Researcher: The target is a SnoaL-like domain-containing protein from Actinomycetes: MTSDFVQNEAPAEAIRSLIARIAHAADEADVVTYSQLYTEDAVWEMTGSRPQLNSGLAEIQAATRARRASGTSGPGTETRHLASCIDVTVDSPAEARAESSWQFYSDTTTAPRLTTIGRYHDRFRRVDGRWLLAHRTITIG

The starting binder is a 115-residue nanobody: QLQLVESGGGLVQAGGSMRLSCAASRNIEFHYMGWHRQAPGKQRELVAKIFGEITDYADSVKGRFTISRDNTKNTVYLQMNSLKVEDTAVYYCAAEKQFDFRPYWGQGTQVTVSS

Here is the predicted structure of the unmutated complex.
């Protein structure tokens, strides 16, 4: 009982920390550092009114570079991703899921403005002893 | 800051053609780009929008206007054919960033269609 509880909490804590690290990296890290938080075959997608699908690390990196270049997010853009209300489910020693809320702010050093509220629907995989984001689906609202 | 500068407006005879350009100060690949117009005494209205290869048009301009983009030049275009006097307006370029639904606007360019 205690051993099972500790085992389940350790992965869940690692996944909560990973979600936070991804949010920080999205705003502050270079593209290589950000992309290292994903599995090689990861999928990043937005659904609904603003659809986008990036399959595999190369496409995720390309989209991230474009977001940097456009001023959408990243270093120097004065943006902030906040993840909250994080509900983690550990399915096995190597697979987990999370549902969380995200808030996106712009103009963070002058007149901070909440621009978007949405949800993350995440799947994680443990690879070589590390938890990585394997699939992120983003919904708005 | 993203800035948008429209050009290409002016005076044109009814039935003629004109091409508007909107130069963006930054990459626009994942922005939702569009053209709006405002005639005197009227509200600003959507004319055309583009994201990726997907386009949409106001009913009043379908078949006559074409929106396009060149990401290598960070530019959006509005080709206006078969112009009518009722197309007279200030035309504004608009952009919405991927994670921001509030539009960024250009200063506008006047299009005047004379009969």
């Amino acid at each position: 009982m205690t051993s099972d509880f500790v085992q389940n909490e350790a992965p869940a804590e690692a996944i909560r920390s990973l979600i936070a690290r991804i949010a920080h990296a999205a705003d502050e890290a270079d593209v290589v550092t950000y992309s290292q938080l994903y599995t090689e075959d990861a999928v990043w997608e937005m659904t609904g009114s603003r659809p986008q699908l990036n399959s595999g690390l190369a496409e995720i990196q390309a989209a991230t570079r474009a977001r940097r270049a456009s001023g959408t997010s990243g270093p120097g853009t004065e943006t902030r991703h906040l993840a909250s209300c994080i509900d983690v489910t550990v399915d096995s020693p190597a697979e987990a899921r999370a549902e969380s809320s995200w808030q996106f702010y712009s103009d963070t050093t002058t007149a901070p403005r909440l621009t978007t509220i949405g949800r993350y629907h995440d799947r994680f995989r443990r690879v070589d002893g590390r938890w990585l984001l394997a699939h992120r689906t983003i919904t708005i609202g | 800051q993203l800035q948008l500068v429209e050009s290409g407006g002016g005076l044109v005879q009814a039935g003629g053609s004109m091409r508007l350009s909107c130069a963006a100060s930054r990459n626009i690949e994942f922005h939702y780009m569009g053209w709006h117009r405002q005639a005197p005494g009227k509200q600003r209205e959507l004319v055309a929008k583009i994201f990726g290869e997907i386009t949409d048009y106001a009913d009043s301009v379908k078949g006559r206007f074409t929106i396009s983009r060149d990401n290598t030049k960070n530019t959006v275009y509005l080709q206006m054919n078969s112009l009518k006097v009722e197309d007279t307006a200030v035309y504004y370029c608009a952009a919405e960033k991927q994670f921001d639904f509030r539009p960024y606007w250009g200063q506008g360019t006047q299009v005047t269609v004379s009969s």

With residues numbered sequentially along each chain, rather than by an antibody scheme, what does the site look like?

Modeller: Every structure and binding effect here is a computational prediction, with no experimental measurement behind it. The nanobody's CDR1 loop lies against a target helix at A63, A66, A69 and S70. CDR3 reaches strands bearing the target's M46, W102, F104, R113, T115 and T116. Both meet R50, on a target loop.

Researcher: After the binder mutation F99→V, does binding go down?

Modeller: Yes, predicted binding falls sharply. In CDR3, F99 nestles against the target's W44, M46, R67, T72, W102 and F104, with backbone hydrogen bonds to target T115 and T116. With valine, the nanobody cannot be placed reliably. A short, branched side chain probably leaves much of this largely hydrophobic pocket empty.

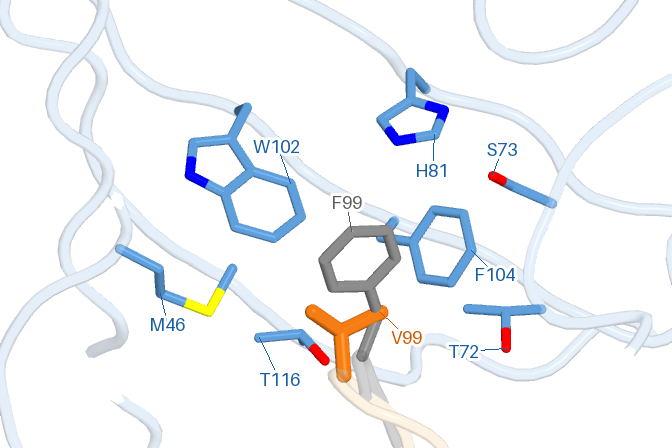
F99→V, with the old side chain gray, the new one orange and target residues, including M46, W102 and F104, blue. Here and below, any dashes link polar atoms that lie close in one sampled model; some don't hold up in repeat predictions, and the text doesn't count them.

Researcher: Should I expect Y32→F, K97→E, Q98→M and D100→Q together to leave binding intact, or change it?

Modeller: Expect a large change for the worse. In the parent sequence, Y32 of CDR1 touches target R50. In CDR3, K97 hydrogen-bonds to the backbone of target G71, Q98 hydrogen-bonds to target Q52 and R67, and D100 forms a salt bridge with target R113. The variant has no dependable bound structure. Lost polar interactions may be responsible, but no single mutation can be blamed.

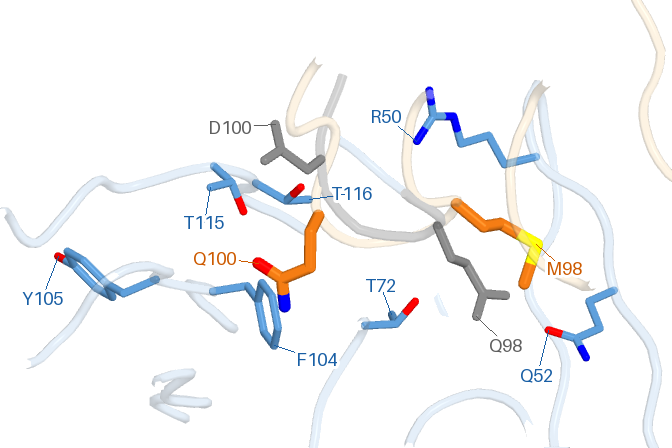
Q98→M and D100→Q overlaid on the parent pose, near target R50, Q52 and T115.

Researcher: Is the F99→R variant likely to gain or lose affinity?

Modeller: It is predicted to lose a great deal, and no clear binding position emerges. Arginine is long, but putting a charge where the phenyl ring met methionine and aromatic side chains is probably costly.

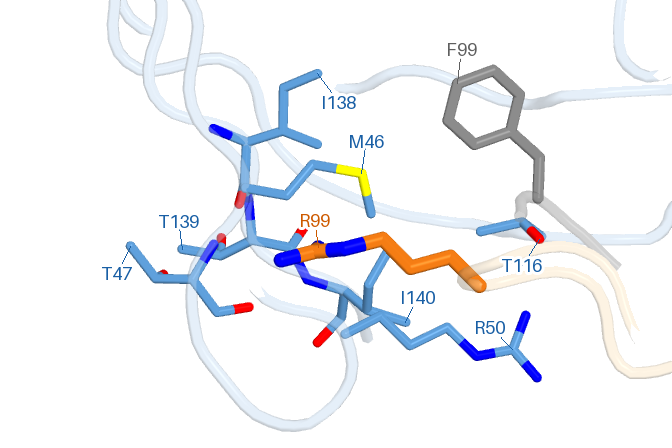
F99→R overlaid on the parent pose, near target M46, R50, T116 and I140.

Researcher: Does binding drop after F99→S?

Modeller: Yes, the predicted drop is steep, and the nanobody's placement is uncertain. Small, polar serine presumably supplies neither the ring's bulk nor its nonpolar surface. The starting design remains the parent sequence.

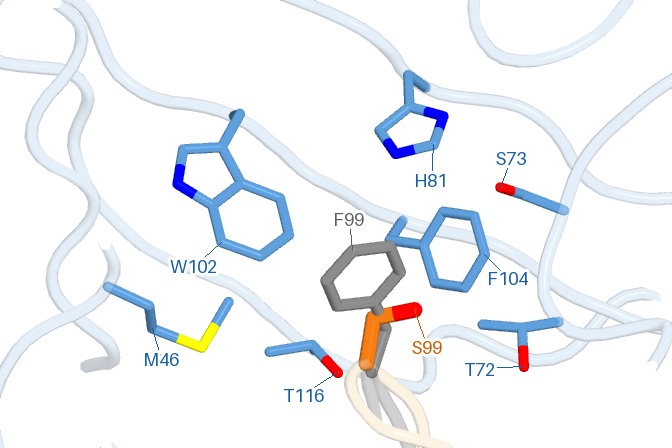
F99→S among target M46, T72, W102 and F104.

Researcher: Would F51→Y leave binding as it is, or change it?

Modeller: It changes predicted binding for the better. F51, in CDR2, only grazes target P51. Tyrosine rests against target R50 and P51 and hydrogen-bonds to their backbone, while binder I54 gains contact with that proline. The added hydroxyl seems to anchor the ring to the loop. Y51 joins the parent sequence.

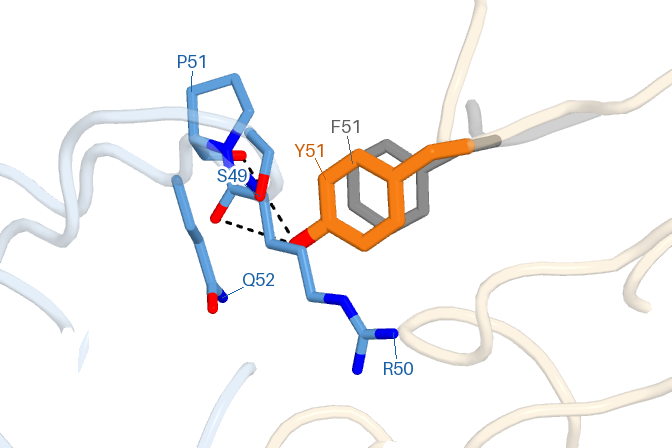
F51→Y beside target S49, R50, P51 and Q52.

Researcher: Assess whether F101→Y gains or loses affinity.

Modeller: Likely neither; predicted affinity holds. F101, in CDR3, contacts target R50 and I140, whereas tyrosine keeps only the arginine contact. This hydroxyl finds no hydrogen-bond partner on the target, and the parent sequence keeps F101.

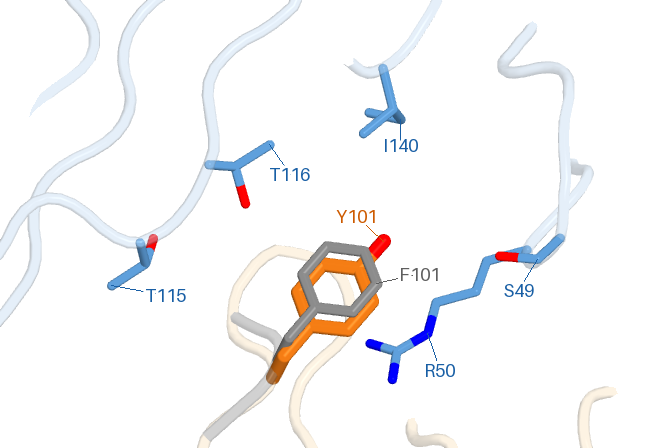
F101→Y near target R50, T115 and I140.

Researcher: With Y32→W, Q98→Y, F99→G and R102→I, does binding go down?

Modeller: Yes, far down in the prediction, with no trustworthy complex. In the parent sequence, Y32 meets target R50, Q98 hydrogen-bonds to target Q52, and R102 in CDR3 forms a salt bridge with target D107, although it also lies near the positive target R113. Glycine additionally removes the pocket-filling ring at 99. That might suffice, but the effects cannot be separated.

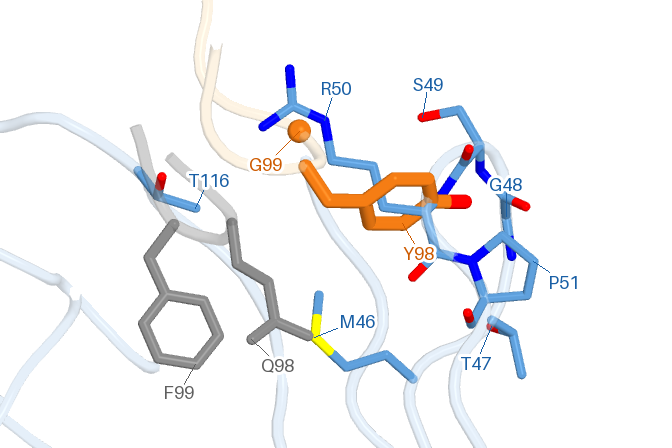
F99→G and Q98→Y overlaid on the parent pose, near target M46, R50 and T116.

Researcher: Should I expect N27→Q, Y51→D, F99→V and D100→T to preserve binding or alter it?

Modeller: Expect it to become much worse. N27 in CDR1 normally lies against target A69 and S70, Y51 holds target R50 and P51, and D100 pairs with target R113. The replacements' contacts cannot be read with confidence. F99→V was already damaging alone, so this says little about the other three.

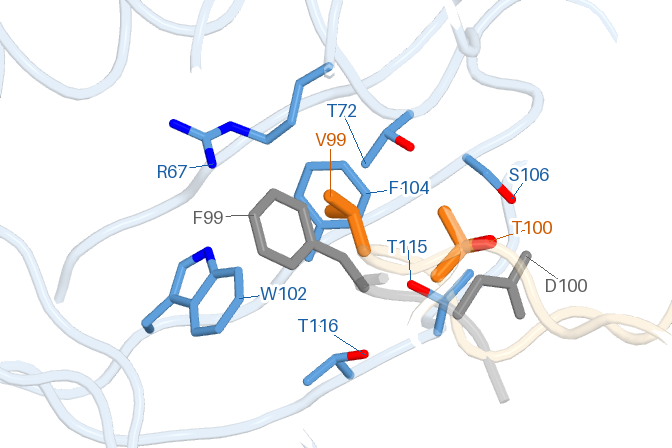
F99→V and D100→T overlaid on the parent pose, near target W102, F104 and T115.

Researcher: Is Y51→N likely to raise or lower affinity?

Modeller: It lowers predicted affinity. Asparagine merely brushes target S49, R50 and P51, without tyrosine's hydrogen bonds, and binder I54 loses its contact with that proline. Binder Y32 gains a hydrogen bond to the backbone of target R50, which does not compensate. Position 51 apparently needs reach as well as polarity, and Y51 stays.

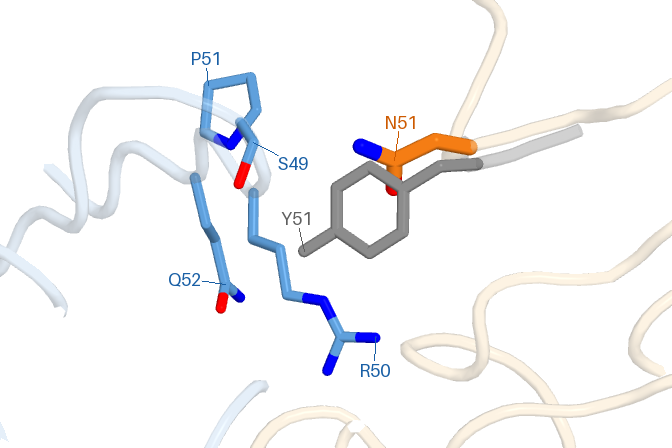
Y51→N beside target S49, R50 and P51.

Researcher: Does binding decline with F30→Y, Y51→D, F99→Y and R102→H?

Modeller: Yes, computed binding declines greatly, and the bound arrangement is unresolved. F30 in CDR1 ordinarily sits against target Q52, A63 and A66. The variant adds hydroxyls there and at 99, removes the Y51 ring and replaces the arginine paired with target D107. Whether the pocket would tolerate tyrosine alone remains open.

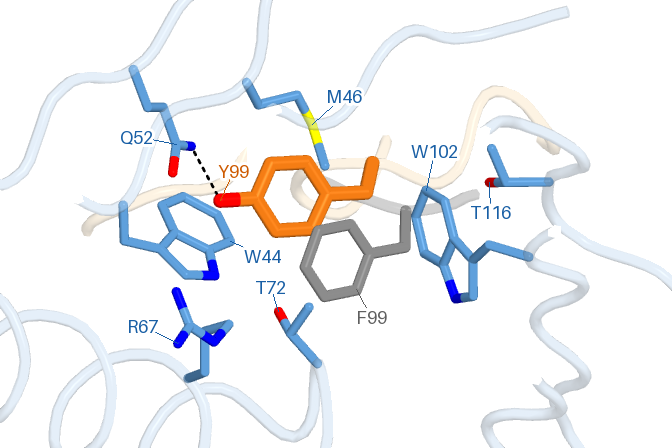
F99→Y among target W44, M46, R67 and W102.

Researcher: Would N27→T, F30→Q, Y32→Q and F99→I leave binding intact, or change it?

Modeller: They make predicted binding far worse, leaving no reliable placement. Binder N27 and F30 contacted the helix, Y32 the target's R50, and F99 the pocket. Losing three aromatic rings plausibly costs too much packing, even though isoleucine is hydrophobic.

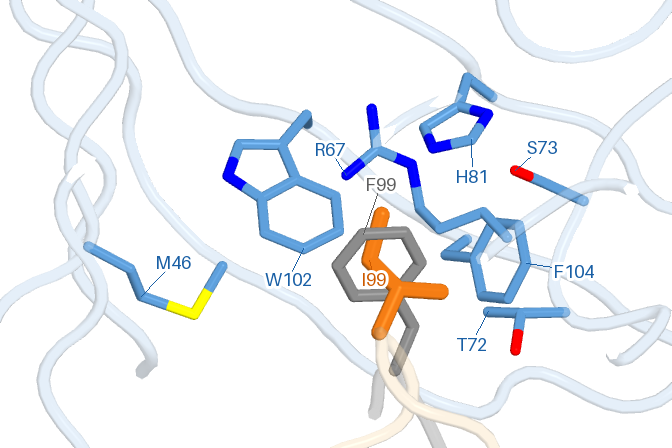
F99→I among target M46, T72, W102 and F104.

Researcher: Assess F30→L, H31→Q, Y32→K and F101→N for a gain or loss of affinity.

Modeller: A large loss is predicted. In the parent sequence, F30 and H31 touch the helix, the latter at target S70, while Y32 and F101 contact target R50. No convincing complex forms, so retaining F99 is not enough. Reduced packing and a lysine near that arginine could both contribute.

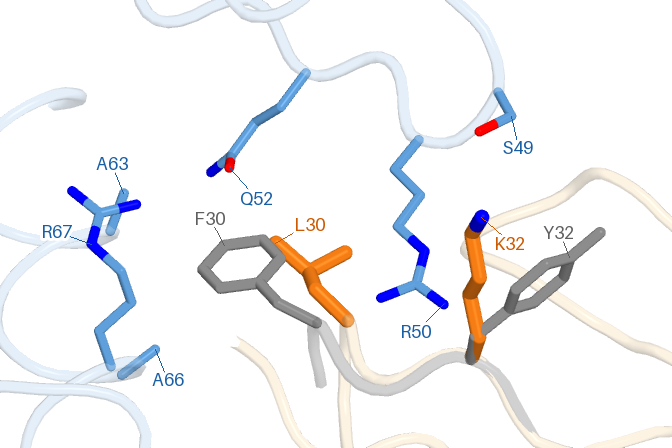
F30→L and Y32→K overlaid on the parent pose, near target R50, Q52, A63 and A66.

Researcher: After E96→P, does binding go down?

Modeller: Yes, modelled binding falls heavily, and the nanobody finds no well-defined position. E96, in CDR3, forms a salt bridge with target R50. Proline removes the charge and also constrains the backbone, so either effect could be the cause.

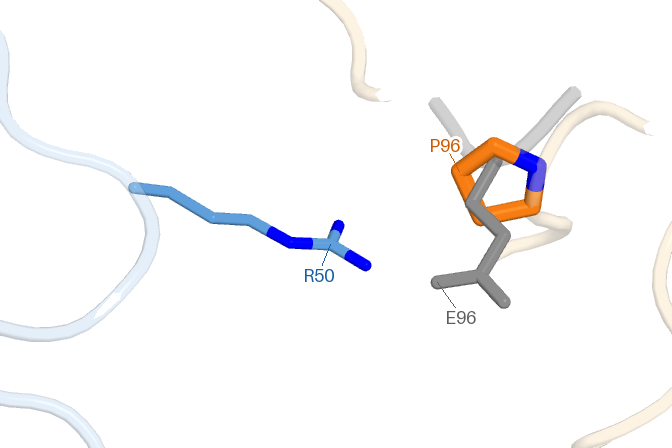
E96→P overlaid on the parent pose, beside target R50.

Researcher: Should I expect Y32→E to leave binding intact, or change it?

Modeller: Expect a change for the better. Tyrosine leans against target R50, whereas glutamate forms a salt bridge with it. That arginine appears to welcome a second acidic partner alongside binder E96. The parent sequence now carries E32 as well as Y51.

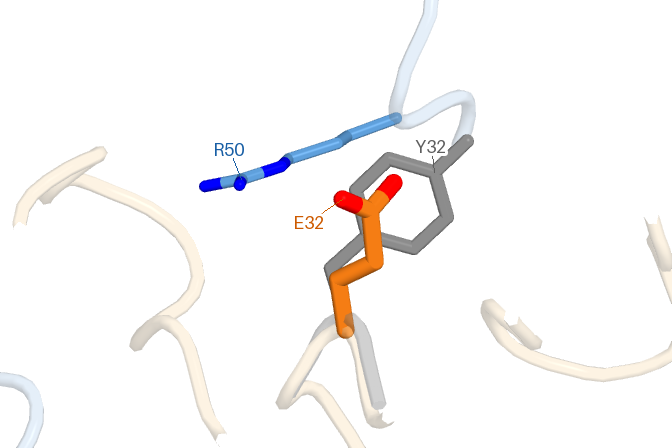
Y32→E beside target R50.

Researcher: Is F30→Y alone likely to gain or lose affinity?

Modeller: Likely neither; computed affinity is about the same. Tyrosine keeps the contacts with target Q52, A63 and A66 and adds a hydrogen bond to that glutamine. The bond may only repay the cost of taking the hydroxyl out of water. The parent sequence is unchanged.

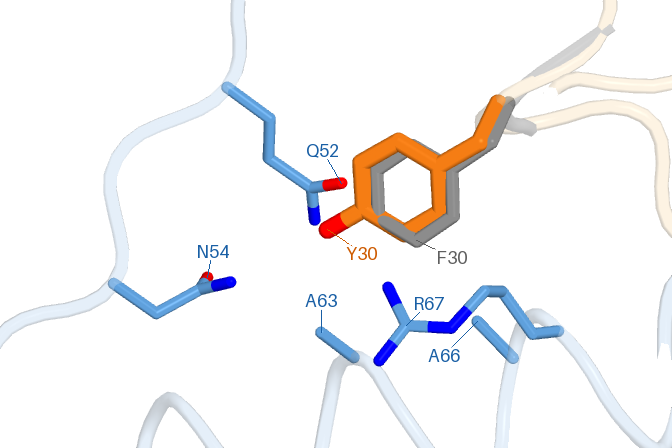
F30→Y near target Q52, A63 and A66.

Researcher: Does binding go down when F30→Y comes with H31→L, G52→N and K97→H?

Modeller: No, predicted binding goes up instead. H97 keeps its backbone hydrogen bond to target R50 and its packing against target G71. It gives up lysine's hydrogen bond to that glycine's backbone, but touches and hydrogen-bonds to target T72. Y30 sits as phenylalanine did, here without the extra hydrogen bond. L31 only skims target S70 and T72, where histidine rested on the serine, and binder position 52 in CDR2 has no lasting target contact before or after.

Elsewhere, binder E29 and E32 gain packing against target A66 and R50, respectively. The H97 contacts are a plausible contributor, but the gain belongs to the combination, and all four mutations enter the parent sequence.

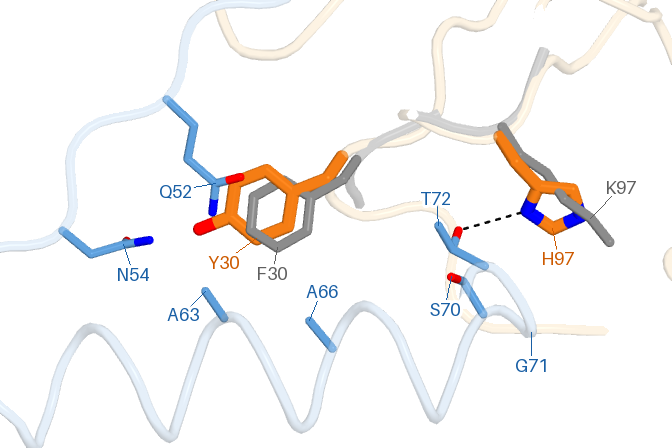
K97→H and F30→Y near target Q52, A66, G71 and T72.

Researcher: Would E29→V leave binding intact, or change it?

Modeller: It leaves predicted binding intact. Either side chain at this CDR1 position rests on target A66, suggesting that the contact does not depend on charge. E29 stays.

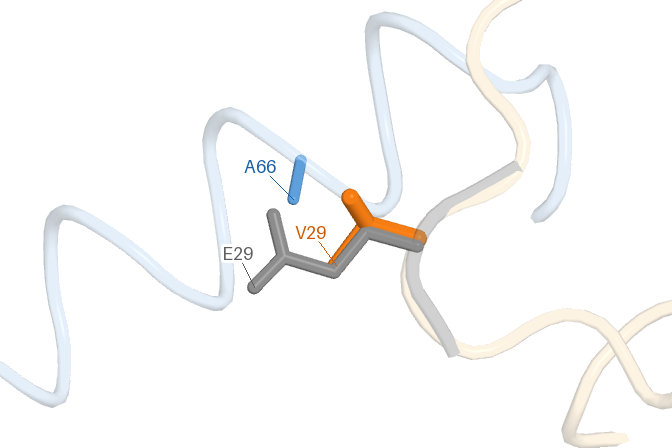
E29→V beside target A66.

Researcher: Which design is best overall?

Modeller: The one carrying F30→Y, H31→L, Y32→E, F51→Y, G52→N and K97→H: QLQLVESGGGLVQAGGSMRLSCAASRNIEYLEMGWHRQAPGKQRELVAKIYNEITDYADSVKGRFTISRDNTKNTVYLQMNSLKVEDTAVYYCAAEHQFDFRPYWGQGTQVTVSS

It is predicted to bind far better than the starting design, and its interface is modelled with confidence.

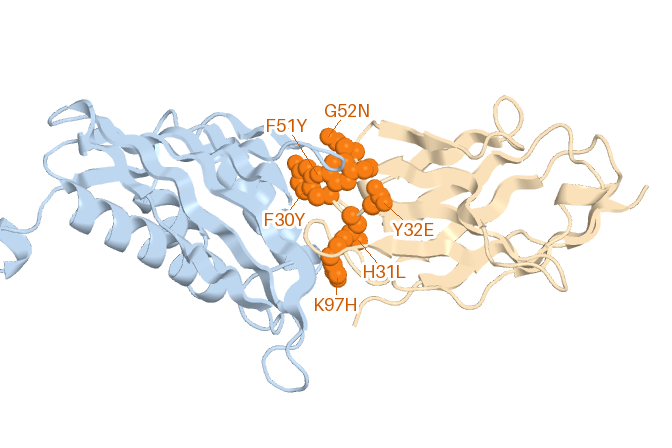
The final complex, with the target pale blue, the binder pale orange and side chains that differ from the start as orange spheres.

Researcher: What does this target want from a binder?

Modeller: The predictions favor phenylalanine at binder position 99, filling the pocket around target M46, W102 and F104. They also favor surrounding target R50 with acidic side chains at 32 and 96, backbone hydrogen bonds from CDR3, and a tyrosine at 51 that reaches the target loop's backbone.

In support, binder H97 and Q98 hydrogen-bond to target T72 and Q52, and binder D100 and R102 pair with target R113 and D107, though no variant isolates their contributions. Binder R26, N27 and Y30 lie along the helix. There is some latitude: phenylalanine or tyrosine serves at 30 and 101, and glutamate or valine at 29.

The predictions argue against small or positively charged side chains at 99, a short polar one at 51 and proline at 96, and against replacing several of the side chains around the pocket and target R50 at once.